Engineer: The target is a bacterial cupin, with this sequence: MAHEHAQPGVVLDLNTFGGSTSTAVVKEKNFEVIRIVVEAGKPIPPHKVEGPITVQCLSGRCTFFVGEEPRELVSGSWLYLTGGTIHALESEENAILLVSILFNRTD

The starting minibinder is: DAVEAFKAAMERVRESMNWEDIYNLAEDFVEFFEEADESNPEDREFAEKMRRFYEKNEGDFKALVADWAQ

The two are predicted to dock like this:
Amino acid sequence: MAHEHAQPGVVLDLNTFGGSTSTAVVKEKNFEVIRIVVEAGKPIPPHKVEGPITVQCLSGRCTFFVGEEPRELVSGSWLYLTGGTIHALESEENAILLVSILFNRTD
Amino acid sequence: DAVEAFKAAMERVRESMNWEDIYNLAEDFVEFFEEADESNPEDREFAEKMRRFYEKNEGDFKALVADWAQ
């Protein structure tokens, strides 16, 4: 990938980072942070991740499904999931989420 | 074509195992199957395999890619 990841201690403006596709912001040994683009009309299907995740809505709004239960996210909304929790996303308008993925083990 | 593009995305996940590639694969997942299901028999058969891997692994895309690579 040609994009530069964040560096420790260096400020990034996430409002303009990453463009129109989902892009990794941080890739570290024990966690990753991804700027997720949720395009209107392009749902992300039910899926799961091994480790816990946090989800922050940076802009826009979307429906975040925990299992089959809908949760509305708007700018400033935040939630987290434990590992293995099925989740999905859809939206009628574009939204930007910041997702952190925490790995199940320390090292 | 759509099948080759999807296979390339799956190869990226297999090689990298990073979440950027996994989420990019997931973002186009529904549209890929819709296009492949309306295509030739070989593409429909491939899409049916991938759907079964997705269901078997309960939405774990890393596991789906691992099944495909075997």

Analyst: All structures and binding outcomes here are computed, with nothing measured at the bench.

Engineer: What do the binder substitutions E20D and F61V do?

Analyst: They are predicted to impair binding severely, so the start remains the parent. Binder Glu20 forms a salt bridge with target Lys27, and Phe61 rests against target Pro45 and His47. With both shortened, no reliable bound arrangement emerges.

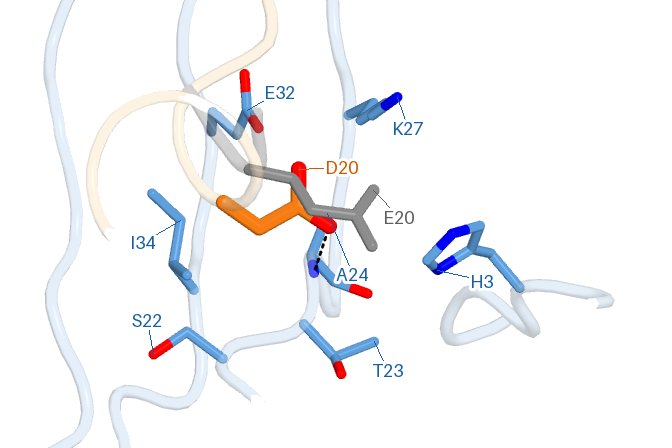
E20D near target Thr23, Ala24, Lys27 and Glu32, with the old side chain gray, the new one orange and target residues blue. Throughout, dashed lines are the polar contacts of just the one model drawn; the discussion ignores those that don't recur across predictions.

Engineer: How about A26G with E31I?

Analyst: That pair ranks lower. Binder Ala26 grazes target Pro43, Ile44 and Pro45, and Glu31 grazes target Lys42. The variant's placement is uncertain, though glycine may loosen the binder's second helix, which holds both positions.

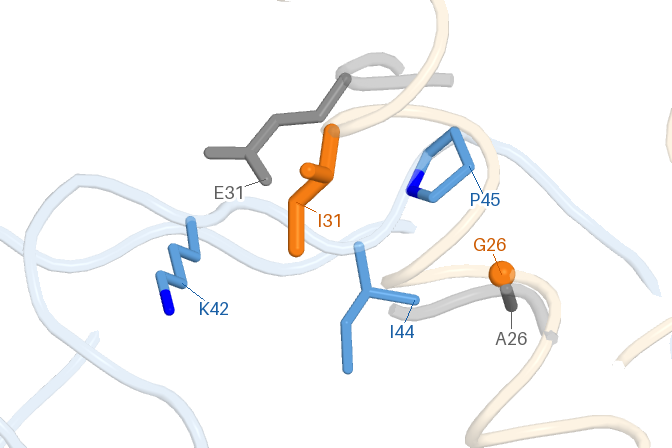
A26G and E31I beside target Lys42, Ile44 and Pro45.

Engineer: And N24Y with F29V?

Analyst: They rank far worse. In the parent's second helix, Asn24 hydrogen-bonds to the backbone of target Ser22, and Phe29 leans on target Pro45. Both contacts may suffer, but the variant cannot be placed reliably enough to tell.

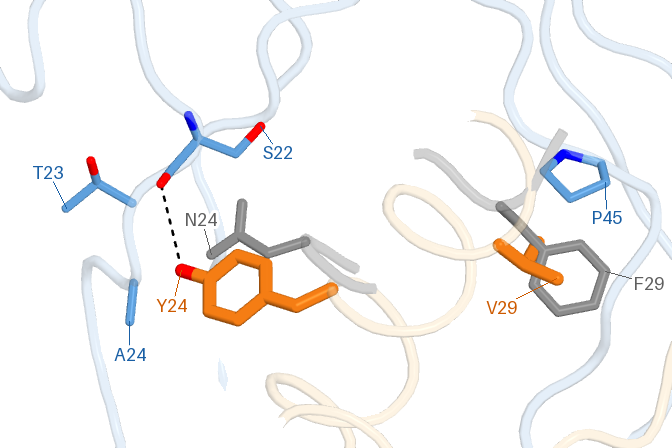
N24Y and F29V with target Ser22, Thr23, Ala24 and Pro45.

Engineer: What happens with N18S and W19M?

Analyst: This step is predicted to improve binding and becomes the parent. Binder Met19 keeps tryptophan's backbone hydrogen bond to target Glu32 and its packing against target Glu32, Val49, Ile101 and Phe103, giving up Ile34. Loop residue Ser18 touches target Lys27 more lightly than asparagine does, and binder Tyr23 gains contact with target Ile101. Flexible methionine may fit this largely hydrophobic patch more easily, though either substitution could be responsible.

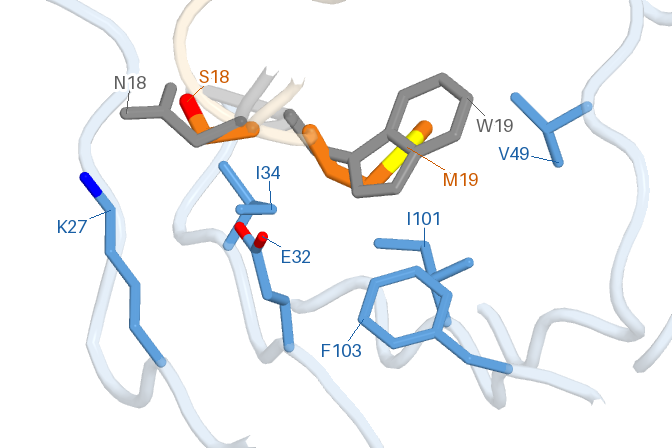
W19M and N18S among target Lys27, Glu32, Ile34, Val49, Ile101 and Phe103.

Engineer: On that parent, what do E20D and E58Q do?

Analyst: The variant ranks lower. Binder Asp20 keeps the salt bridge to target Lys27, but loses hydrogen bonds to target Ala24 and Glu32 and sits near Glu32's like charge. Binder Gln58 reduces a salt bridge with target Lys48 to a hydrogen bond. Poorer charge pairing at either site may explain the drop.

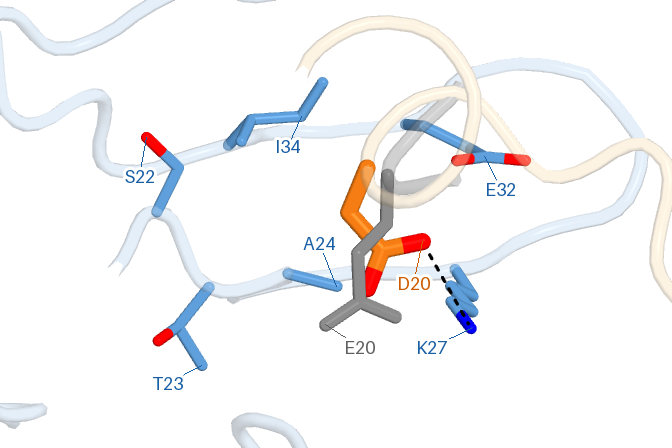
E20D with target Thr23, Ala24, Lys27, Glu32 and Ile34.

Engineer: What about E31D plus N57M?

Analyst: They are predicted to impair binding greatly. Binder Glu31 has no lasting target contact in this parent, and Asn57, in the third helix, only brushes target Lys48. The variant has no dependable placement, and those sparse contacts don't explain why.

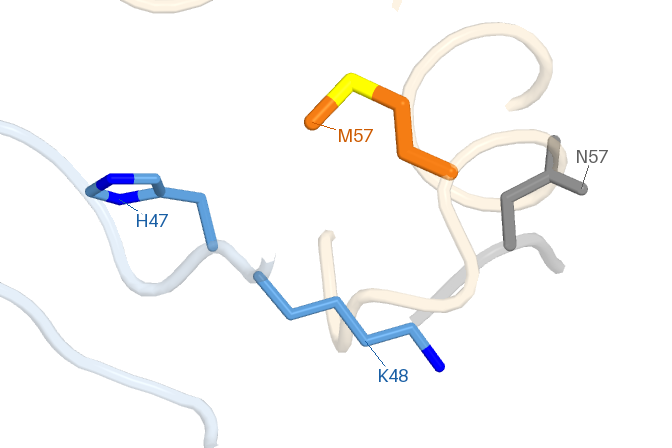
N57M, overlaid on the parent's pose, near target His47 and Lys48.

Engineer: How do E31R and D60N fare?

Analyst: They rank worse. Binder Arg31 makes no stable target contact, while Asn60 still lies against target Lys48 and removes a like-charge pairing with target Glu50. That relief might be expected to help, but binder Glu27 also loses its hydrogen bond to target Ser22.

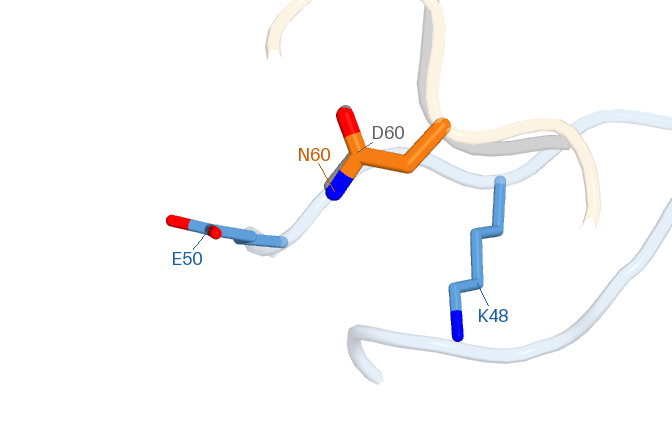
D60N beside target Lys48 and Glu50.

Engineer: And S18D with E58L?

Analyst: Together they rank much lower. Binder Asp18 gains a salt bridge to target Lys27 but approaches the negative target Glu32. Leu58 cannot keep the salt bridge to target Lys48, and binder Tyr23 loses its contacts with target His87 and Ile101. The new charge pair apparently cannot cover these costs.

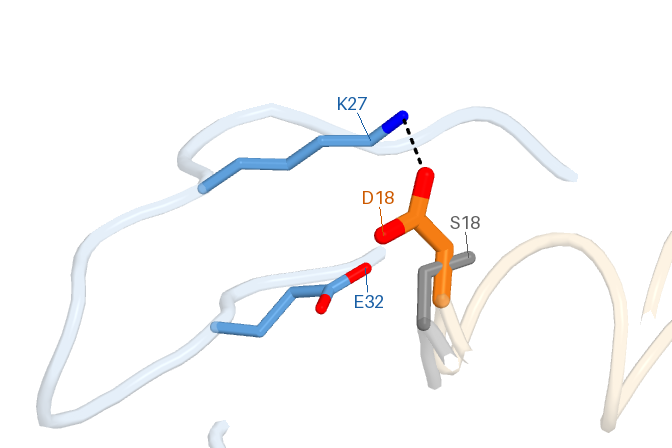
S18D with target Lys27 and Glu32.

Engineer: What does R14I do alone?

Analyst: It is predicted to impair binding sharply. Arg14, in the binder's first helix, has no persistent target contact, yet the variant lacks a credible bound position. Interface contacts offer no explanation; the arginine might support the binder's own fold.

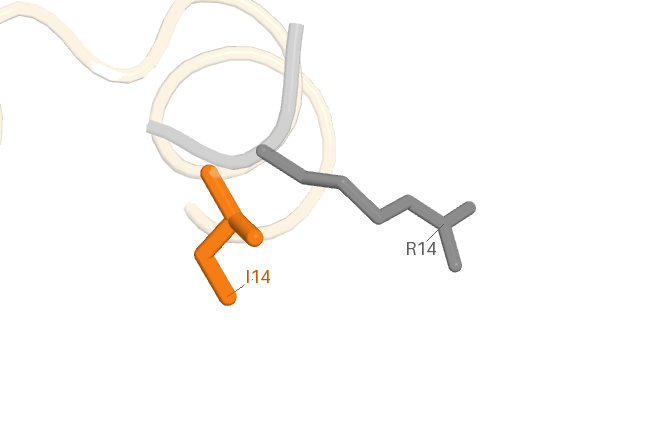
R14I, overlaid on the parent's pose, with no target residue close enough to draw.

Engineer: How about V30I and D60V?

Analyst: This step ranks far worse. Binder Val30 sits against target Pro45, and Asp60 against target Lys48. The new contacts are uncertain, but isoleucine might crowd the proline, or branched valine might strain the binder's loop.

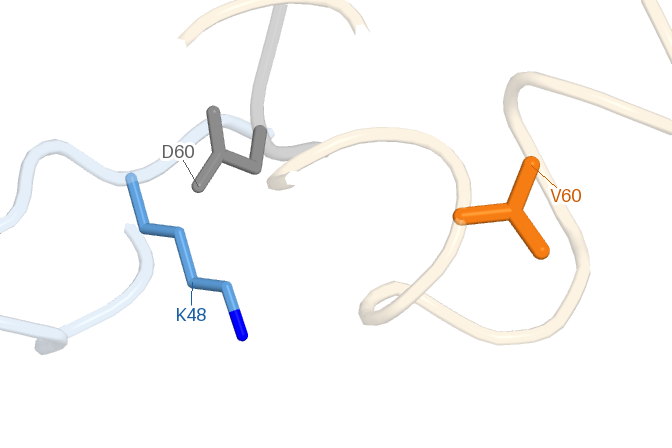
D60V, overlaid on the parent's pose, beside target Lys48.

Engineer: What comes of E27W with K62L?

Analyst: The pair is predicted to impair binding substantially. Binder Trp27 spreads across target Ile36, Val38, Lys42 and Ile44 but gives up glutamate's hydrogen bond to target Ser22. Binder Tyr23 and Asn24 also lose hydrogen bonds, and Phe29 loses its packing against target Pro45. Position 62 has no stable target contact either way. The bulky ring may displace its neighbours.

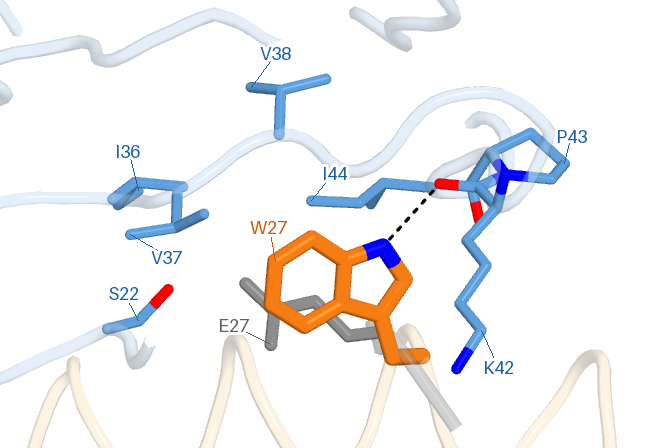
E27W among target Ser22, Ile36, Val38, Lys42 and Ile44.

Engineer: And N57L by itself?

Analyst: It ranks far lower, with no trustworthy placement. Binder Asn57's glancing contact with target Lys48 hardly accounts for that. Since the Met57 variant also fares badly, asparagine may help shape the adjoining binder loop.

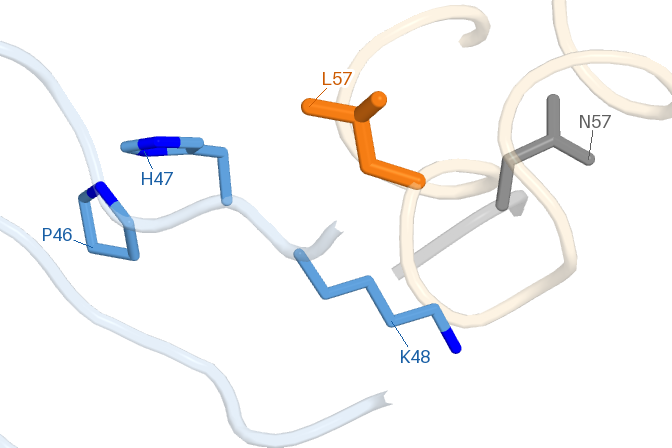
N57L, overlaid on the parent's pose, near target Pro46, His47 and Lys48.

Engineer: What does F33L do?

Analyst: It ranks higher and becomes the parent. Neither phenylalanine nor leucine at this second-helix position holds a target contact, so the interface doesn't explain the gain. Better packing within the binder is one possibility.

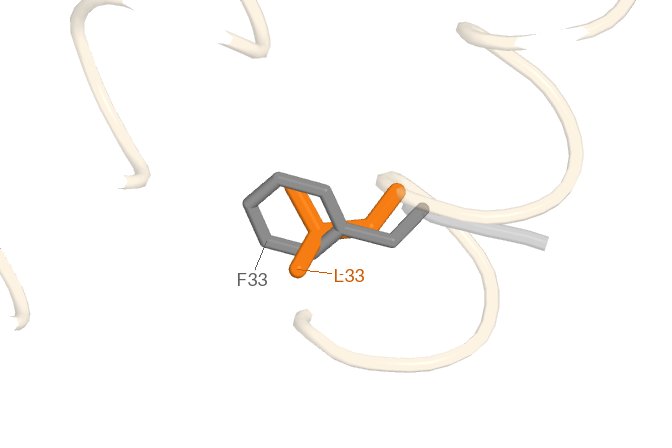
F33L, with no target residue close enough to draw.

Engineer: How does F29V fare on its own?

Analyst: It ranks much worse. Binder Phe29 lies against target Pro45, which the smaller valine scarcely reaches, and binder Phe61 loses its packing there too. Covering that proline's nonpolar ring appears important.

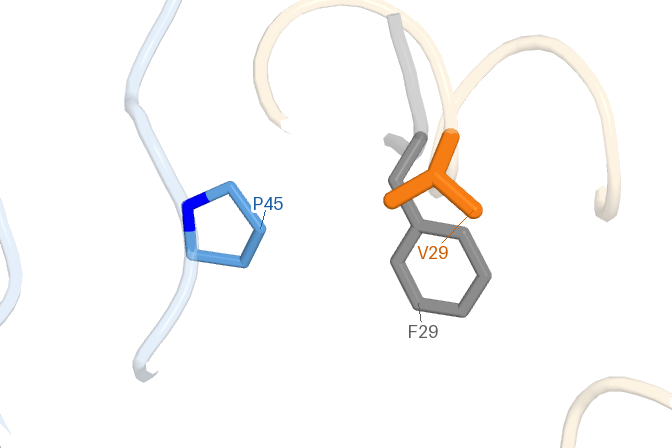
F29V beside target Pro45.

Engineer: What is the effect of M19Q and Y54E?

Analyst: They are predicted to impair binding heavily. Binder Met19 nestles against target Val49, Ile101 and Phe103, while Tyr54, in the third helix, hydrogen-bonds to the backbone of target Pro46. The variant's position is unresolved, but polar glutamine may suit the hydrophobic patch poorly, and glutamate cannot donate tyrosine's hydrogen bond.

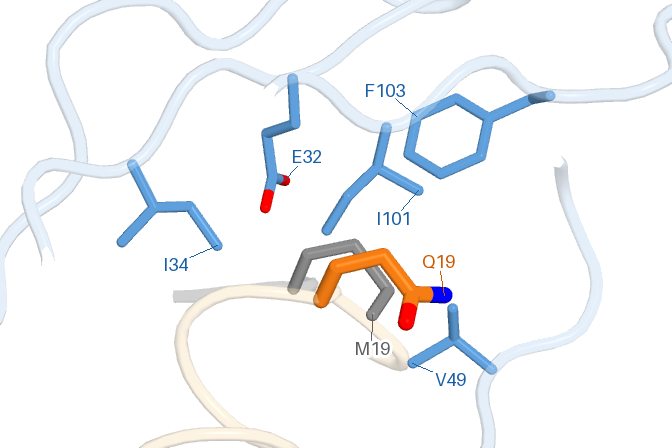
M19Q among target Glu32, Ile34, Val49, Ile101 and Phe103.

Engineer: What about A26M with E27V?

Analyst: They are predicted to improve binding, giving a new parent. Where alanine only skims the surface, binder Met26 settles against target Ile44, Pro45 and His47. Val27 trades contacts with target Ser22 and Ile44 for packing against Lys42. Binder Tyr23 loses contacts with target His47 and His87, as does Phe29 with target Pro45. The added nonpolar packing plausibly outweighs those losses.

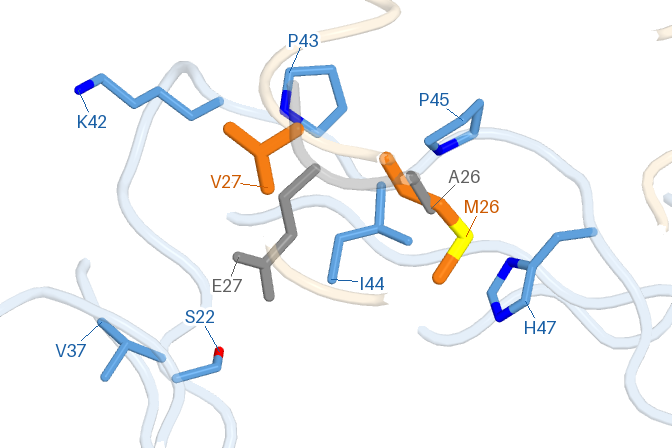
E27V and A26M with target Ser22, Lys42, Ile44, Pro45 and His47.

Engineer: And E58W with F61Q?

Analyst: The variant ranks far lower. Binder Trp58 exchanges the salt bridge with target Lys48 for contact with target Pro46, and Gln61 gives up phenylalanine's packing against target Pro45 and His47. Binder Gly59 and Glu20 lose backbone hydrogen bonds to target Lys48 and Glu32, respectively. New contacts from binder Tyr23 and Tyr54 seem too little to compensate.

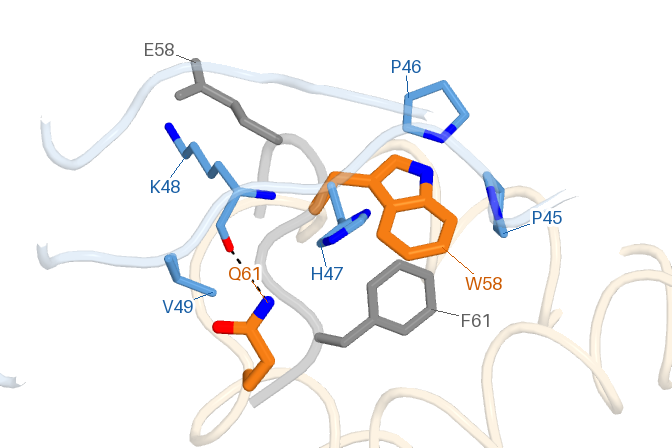
E58W and F61Q along target Pro45, Pro46, His47, Lys48 and Val49.

Engineer: What does M26S do?

Analyst: It is predicted to impair binding strongly. Binder Ser26 still meets target Pro45 but no longer packs against Ile44 or His47. Binder Glu20 and Asn24 each lose a hydrogen bond, and Val27 loses its packing against target Lys42. Methionine's long nonpolar side chain probably helps seat the whole helix.

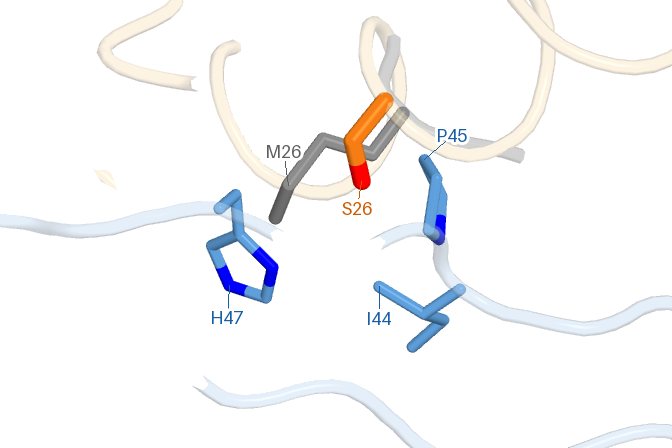
M26S beside target Ile44, Pro45 and His47.

Engineer: Which design ranks highest overall?

Analyst: The one carrying N18S, W19M, A26M, E27V and F33L, which ranks far better than the start: DAVEAFKAAMERVRESMSMEDIYNLMVDFVEFLEEADESNPEDREFAEKMRRFYEKNEGDFKALVADWAQ

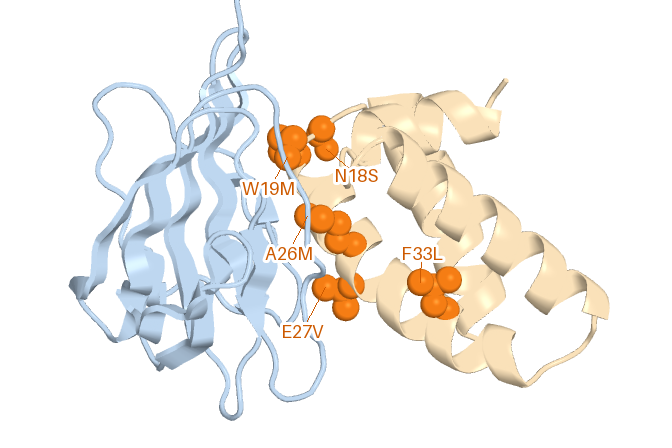
The whole final complex, with the target pale blue, the binder pale orange and side chains that differ from the start as orange spheres.

Engineer: What does this target want from a binder?

Analyst: The predictions favor nonpolar cover over two patches. On one, binder Met19 meets target Val49, Ile101 and Phe103, with binder Tyr23 against target Ile34 and Ile36. On the other, binder Met26, Val27, Val30 and Phe61 cover the target loop from Lys42 to His47. Around these, they favor glutamates at binder positions 20 and 58 to pair with target Lys27 and Lys48, and hydrogen bonds from binder Asn24, Tyr54 and Gly59 to the target's backbone.

Single substitutions argue against shrinking binder Met26 or Phe29 and against branched hydrophobic replacements for Arg14 or Asn57, while supporting leucine at 33. Less certainly, because they come in pairs, the other steps suggest avoiding polar side chains at 19 and 61, a bulky ring at 27, a shorter acid at 20 and loss of the negative charge at 58.